Interviewer: What is the target, and where does the binder sit?

Designer: It is a dUTPase from Bacillaceae, an enzyme that hydrolyses dUTP. A 75-residue minibinder is modelled against a helical surface and a neighbouring loop, where hydrophobic and charged side chains mix. All structures and outcomes here are computed, not measured.

Interviewer: The target sequence is: MNLKKLFETQQVLRERIAYNGPDRFSKLVLALLVELGECANEHRSFKFWSTDQEPRTKKARQPYVDLEDAEFYNPMLEEYVDALHFVLELGIEKDYTPSTLNIWLVSEENITDSFLSVYEAVLEFELYSSPDNYDVLLFRFFELGLFLGFNWEQIEQAYYSKNQINHQRQDQGY

The starting binder, our first baseline, is: MTKREKLQALIIKKVKLKIEGAKVAKENGVDPDKIPFDKPLEDAPFKPTPEMIRLRDELLKTKKQIKEQKKKIRQ

Modelled complex:
């Protein structure tokens, strides 16, 4: 995986937002944890109390007049790349932006444990923000993506599409 | 070093071994998703190099150490 373009792309949006307030690192950590939870909510397999435990991977984007004209998207992938935004921000915040990550391995954990491992990596990086702990976070996050059934191309395209929307929000004063 | 700090050091080591294993597999034209790095290399669809064998043995050892360390923490 080539991370250089992702970090460069994220850096441009960060400079447009130009946040000068307090507690940016802690707020980025909290935002990442929220988006991971939203991703798990779309995956649904942990909801043992429900009869609806299958991932939600195709949904019509509102508004539309006729269903045949509707734009469809993958809500689980959308939440995953929302989380990726904050993973990249955490690296930029601590001035650690590795250019590549070689990961083809699928986790030996189940999907619930994979999510928990990402949460653990986020909190460990919050506690001690070393390059090694960021590498673990990156590895666990992209390992989760593979476990969810995403490939690198899907993740990258969804990230750039979402990044373009975030730039449009800045143009509109969002 | 605390029990949690020791666990984190082992997790870092495991992740580094997985990254290096993927690199070595790529250099040898092997799909790392097809490599049983967590299993006997005798089952691999390729002839392992000495470096692949060393990395896999160290990965298996580290995985066992993590399991043992988690048990110590949960006591």
């Amino acid at each position: 995986m080539n991370l250089k373009k992702l970090f460069e792309t994220q850096q441009v949006l960060r400079e447009r937002i130009a946040y000068n307030g307090p507690d940016r690192f802690s707020k980025l950590v909290l935002a990442l944890l929220v988006e991971l939870g939203e991703c798990a909510n779309e995956h649904r397999s942990f909801k043992f109390w429900s009869t609806d435990q299958e991932p939600r991977t195709k949904k019509a984007r509102q508004p539309y007049v006729d269903l045949e004209d509707a734009e469809f998207y993958n809500p689980m992938l959308e939440e995953y790349v929302d989380a990726l935004h904050f993973v990249l921000e955490l690296g930029i915040e601590k001035d650690y932006t590795p250019s590549t990550l070689n990961i083809w391995l699928v986790s030996e954990e189940n999907i619930t444990d994979s999510f928990l491992s990402v949460y653990e990596a986020v909190l460990e990086f919050e506690l001690y923000s070393s390059p090694d702990n960021y590498d673990v976070l990156l590895f666990r996050f992209f390992e989760l993506g593979l476990f969810l059934g995403f490939n690198w191309e899907q993740i990258e395209q969804a990230y750039y599409s979402k990044n373009q929307i975030n730039h449009q929000r800045q143009d509109q004063g969002y | 070093m605390t029990k949690r700090e020791k666990l984190q050091a082992l997790i870092i080591k495991k992740v580094k071994l997985k990254i290096e294993g993927a690199k070595v597999a790529k250099e040898n034209g092997v799909d790392p998703d097809k490599i049983p790095f967590d299993k006997p290399l005798e089952d691999a669809p390729f002839k392992p190099t000495p470096e692949m064998i060393r990395l896999r043995d160290e990965l298996l050892k580290t995985k066992k150490q993590i399991k043992e360390q988690k048990k110590k923490i949960r006591q």

What does I12E do in the binder's first helix?

Designer: It is predicted to be very harmful. Binder Ile12 rests against target Asp132 and Val136, whereas the variant cannot be placed reliably. Glutamate probably sacrifices that packing and repels Asp132.

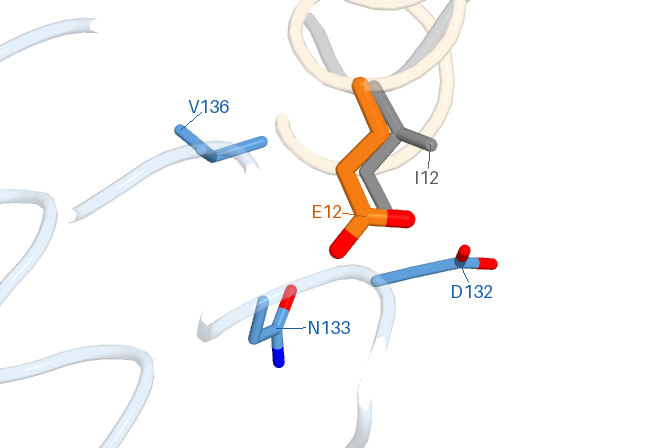
I12E laid onto the baseline pose, with the old side chain gray, the new one orange, and target Asp132, Asn133 and Val136 blue. Only one of the repeated predictions is pictured each time, with dashes for its possible hydrogen bonds; the text goes by what most predictions agree on, which may be fewer bonds.

Interviewer: And the opposite charge, I12R?

Designer: It is predicted to weaken binding, again with no dependable pose. Since both charges fare poorly, the position seems to need hydrophobic packing.

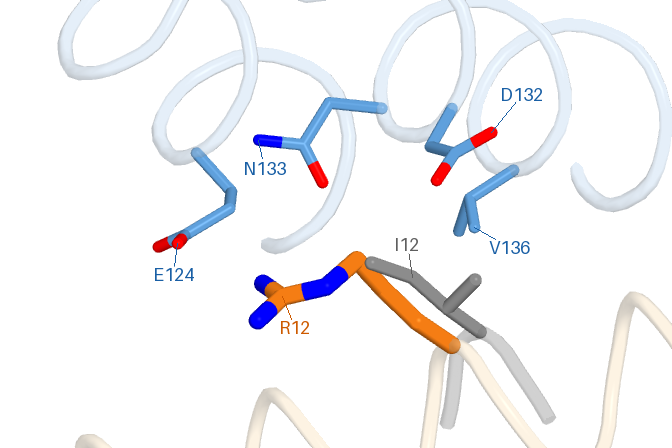
I12R near target Glu124, Asp132, Asn133 and Val136.

Interviewer: What about K18E, further along that helix?

Designer: The predicted effect is positive, making this the baseline. Binder Lys18 pairs with target Glu143. Glu18 instead forms a salt bridge with target Arg140 and a hydrogen bond to Ser107, while still touching Phe139. These gains apparently outweigh having Glu143's negative charge nearby.

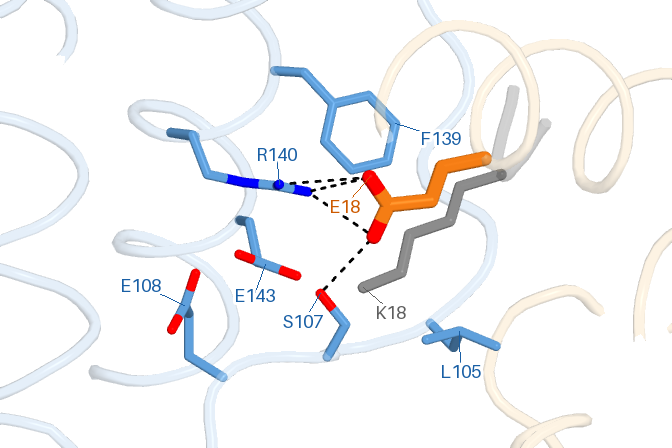
K18E among target Ser107, Phe139, Arg140 and Glu143.

Interviewer: How does V15A fare together with E18K?

Designer: It is a much poorer predicted binder, with no reliable placement. E18K restores the starting lysine, which does allow a pose, so suspicion falls on V15A. Alanine is probably too small to replace binder Val15 against target Val136 and Phe139.

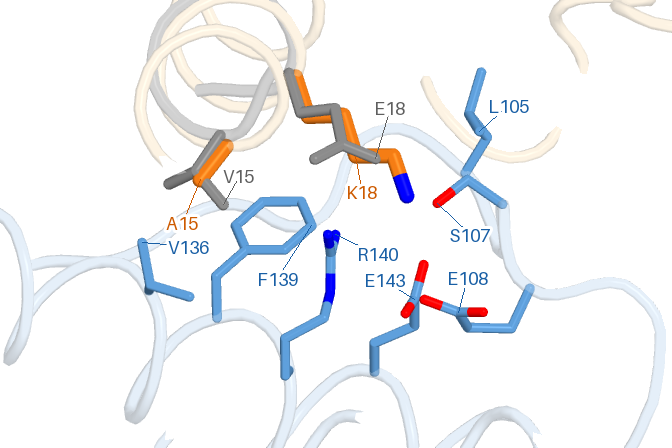
V15A and E18K laid onto the baseline pose, near target Val136, Phe139, Arg140 and Glu143.

Interviewer: And V15E alone?

Designer: It is predicted to impair binding severely, and its position on the target is uncertain. A carboxylate likely suits the hydrophobic patch of target Val136 and Phe139 poorly, because burying a charge is costly.

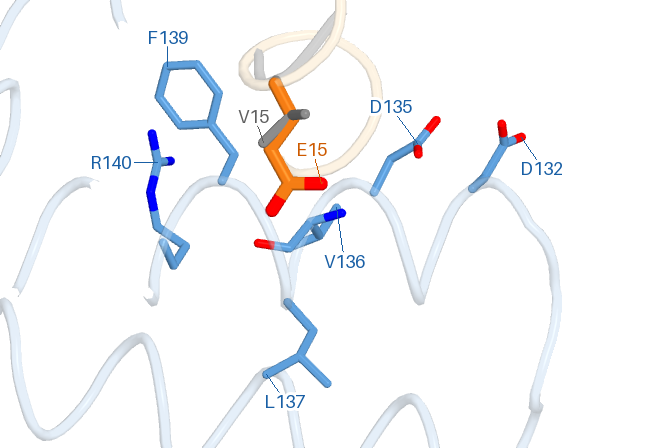
V15E laid onto the baseline pose, near target Asp135, Val136 and Phe139.

Interviewer: What happens with I19F, one helical turn along?

Designer: The predicted effect is negative. Binder Phe19 keeps isoleucine's contacts with target Leu101 and Phe139 and adds Asp135, but binder Lys14 and Glu18 lose their hydrogen bonds to target Ser107. The larger ring may nudge the helix out of place.

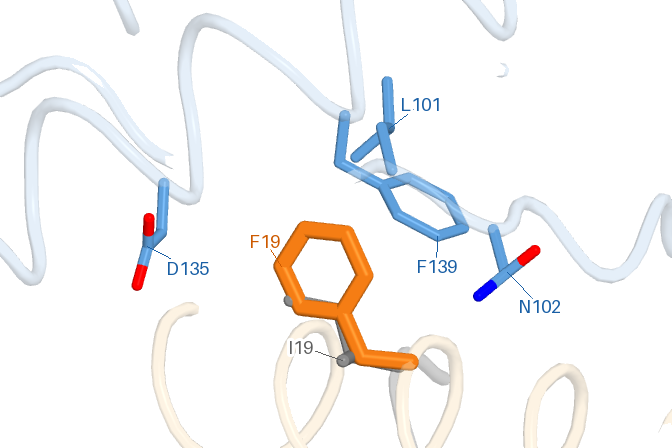
I19F beside target Leu101, Asp135 and Phe139.

Interviewer: What about A25K in the first helix, with P36V in the binder's loop?

Designer: The pair is predicted to be very harmful. In the baseline, binder Ala25 lies against target Trp104, and binder Pro36 grazes target Leu105. The binder shifts, and neither replacement holds a steady contact. This variant alone cannot apportion the blame.

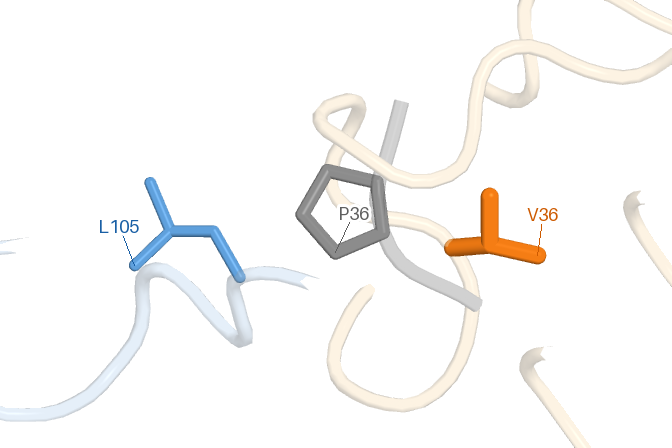
P36V near target Leu105.

Interviewer: And A25K by itself?

Designer: It is predicted to weaken binding, though less than the pair, suggesting that P36V adds to the harm. Binder Lys25 still meets target Trp104, but binder Ala22 no longer does. Lysine may disturb the packing around that ring.

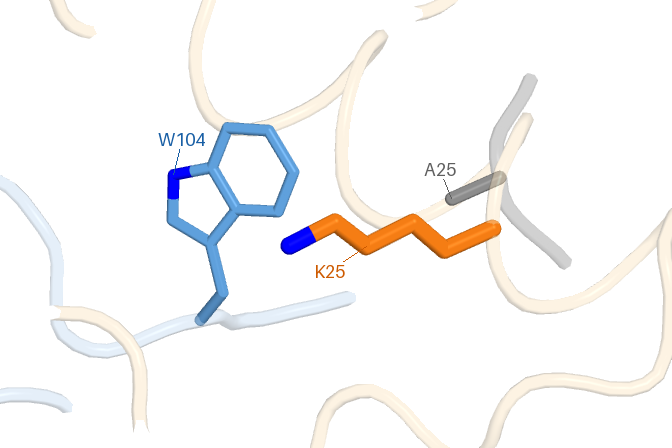
A25K beside target Trp104.

Interviewer: How does E18W do with the loop mutation F37V?

Designer: It is a poorer predicted binder. Binder Trp18 contacts target Trp104, Val106 and Phe139, but gives up glutamate's bonds to Ser107 and Arg140. Binder Ile19 also leaves target Phe139, while position 37 only skims the target loop before and after. Either mutation could be responsible.

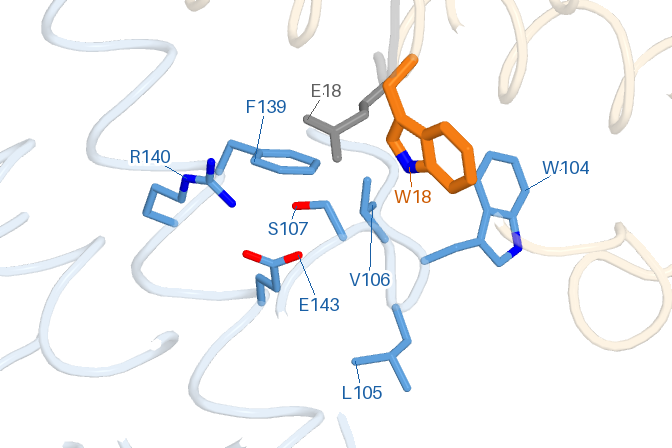
E18W among target Trp104, Val106, Ser107, Phe139 and Arg140.

Interviewer: What about A22L in the first helix, with K70E in the second?

Designer: The predicted effect is strongly negative, and no trustworthy pose emerges. Binder Ala22 nestles against target Asn102, Ile103 and Trp104, whereas binder Lys70 hardly reaches target Glu120. Crowding by leucine is plausible, but the two mutations are not separated.

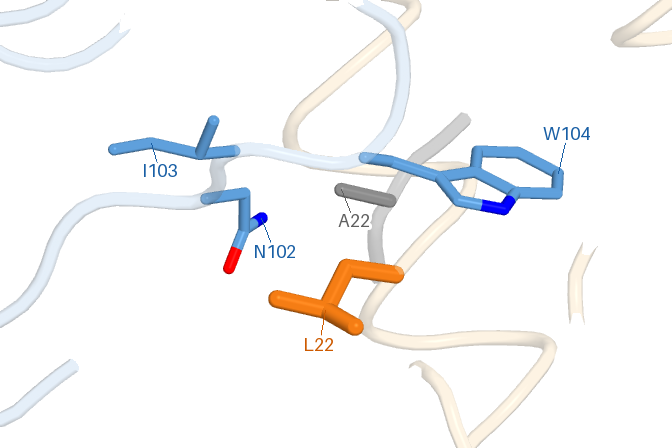
A22L beside target Asn102, Ile103 and Trp104.

Interviewer: What does A25L do?

Designer: It is predicted to improve binding, and joins K18E in the baseline. Binder Leu25 keeps the contact with target Trp104, and binder Leu59 now reaches that ring too, although binder Lys14 and Glu18 lose their hydrogen bonds to target Ser107. Unlike lysine, leucine adds bulk without charge, which may enclose the tryptophan better.

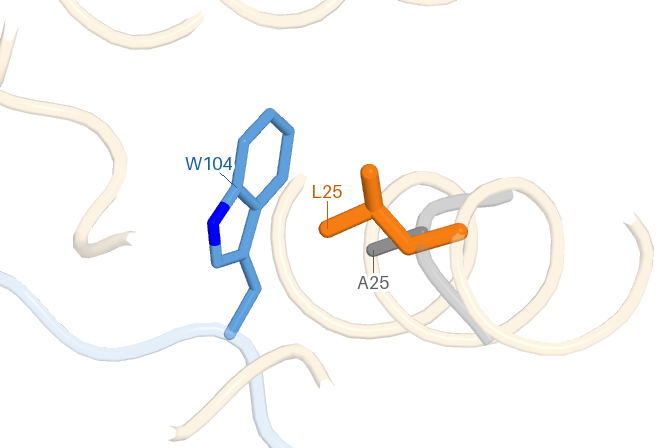
A25L beside target Trp104.

Interviewer: And P36V alone on this baseline?

Designer: It is predicted to be harmful. Binder Pro36 now lies against target Val106 and Ser107, while valine merely brushes Leu105. Binder Ala22, Lys26 and Pro32 also lose contacts, so proline's rigidity may help organize the surrounding interface.

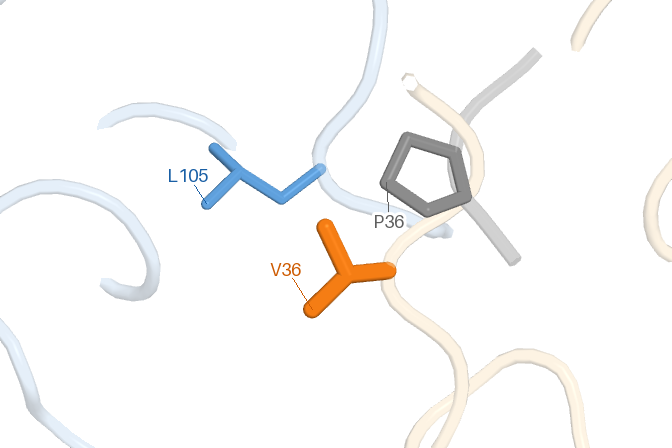
P36V near target Leu105, with the baseline binder laid onto the new pose.

Interviewer: What about E18Q with L59I in the second helix?

Designer: Together they are predicted to strengthen binding, and both enter the baseline. Binder Gln18 loses the salt bridge to target Arg140, but avoids the like charge of Glu143 and stays against Phe139. It also hydrogen-bonds to the backbone of target Trp104, through both its side chain and its own backbone. Binder Ile59 touches Trp104 as leucine does. The contacts change more at position 18, but neither mutation is isolated.

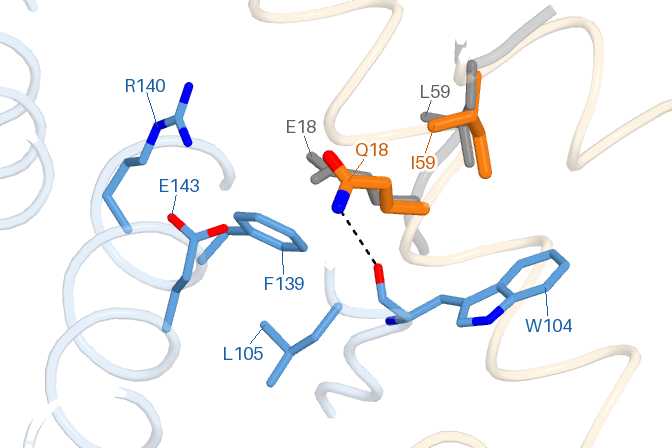
E18Q and L59I with target Trp104, Phe139, Arg140 and Glu143.

Interviewer: How does Q18D fare with F37K?

Designer: The pair is predicted to impair binding. Binder Asp18 bonds to the backbone of target Trp104 and Leu105, but lacks Gln18's backbone-to-backbone link. Binder Phe37 covers target Trp104, Leu105 and Val106 and pairs with Leu105's backbone, whereas lysine offers only a hydrogen bond to Trp104's backbone. Lost aromatic packing may contribute, as may the aspartate.

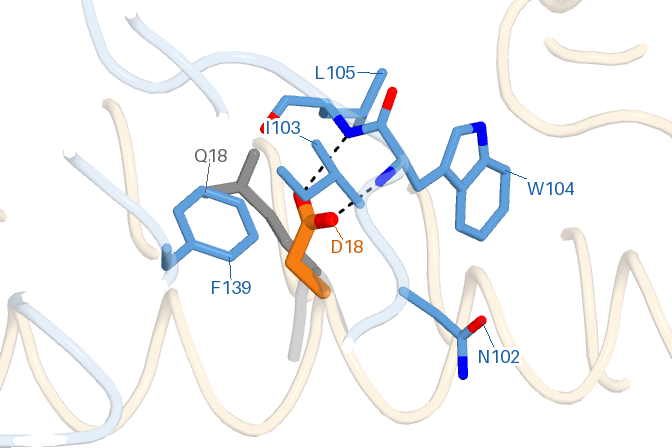
Q18D near target Trp104, Leu105 and Phe139.

Interviewer: And F37K with K63R in the second helix?

Designer: The predicted effect is negative. Binder Lys37 moves to target Leu105, Glu108 and Phe147, and binder positions 18, 35 and 37 lose backbone hydrogen bonds to the target loop. Binder Arg63 trades lysine's faint contact with target Val106 for a hydrogen bond to Ser107. Both F37K variants fall behind, which points toward phenylalanine's value without isolating it.

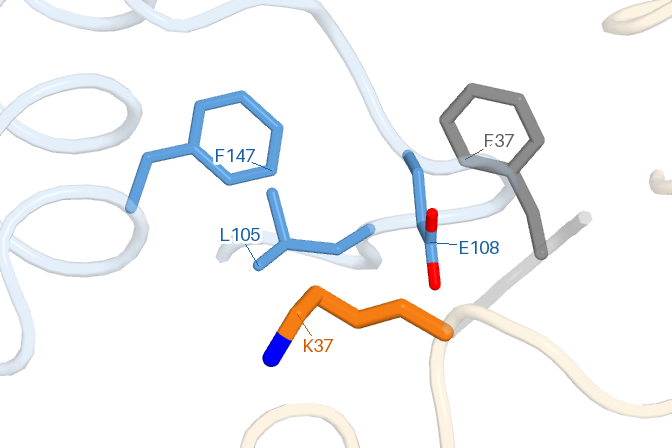
F37K near target Leu105, Glu108 and Phe147, with the baseline binder laid onto the new pose.

Interviewer: Which design comes out best overall?

Designer: The one carrying K18Q, A25L and L59I relative to the start. It is a far better predicted binder than the starting design, with a confidently modelled interface.

Its sequence is: MTKREKLQALIIKKVKLQIEGAKVLKENGVDPDKIPFDKPLEDAPFKPTPEMIRLRDEILKTKKQIKEQKKKIRQ

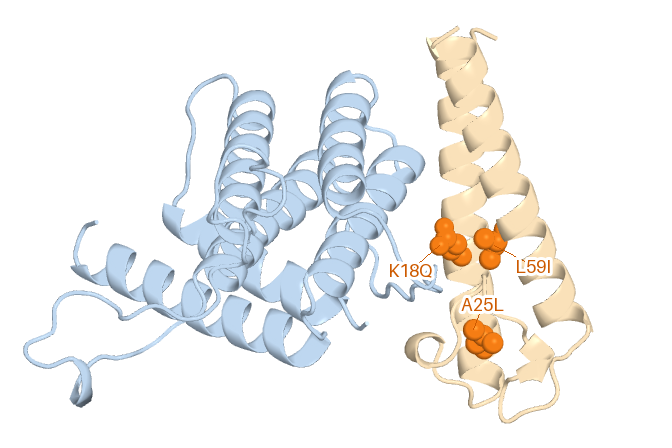
The final complex, with the target pale blue, the binder pale orange, and the K18Q, A25L and L59I side chains as orange spheres.

Interviewer: So what does this target want from a binder?

Designer: The predictions favor aliphatic side chains at binder Ile11, Ile12, Val15 and Ile19, covering the patch formed by target Val136, Phe139 and Leu101. At its edge, binder Gln8 hydrogen-bonds to target Asn133, and binder Lys16 pairs with target Asp132.

They also favor surrounding target Trp104 with the binder's small Ala22 and hydrophobic Leu25, Phe37 and Ile59, while neutral Gln18 bonds to the tryptophan's backbone. The binder loop from Ile35 to Lys39, including Pro36, follows target Trp104 through Ser107.

They argue against charge at binder positions 12 and 15, phenylalanine at 19, lysine at 25 and valine at 36. Less directly, from paired mutations, they discourage shrinking Val15, enlarging Ala22 or replacing Phe37.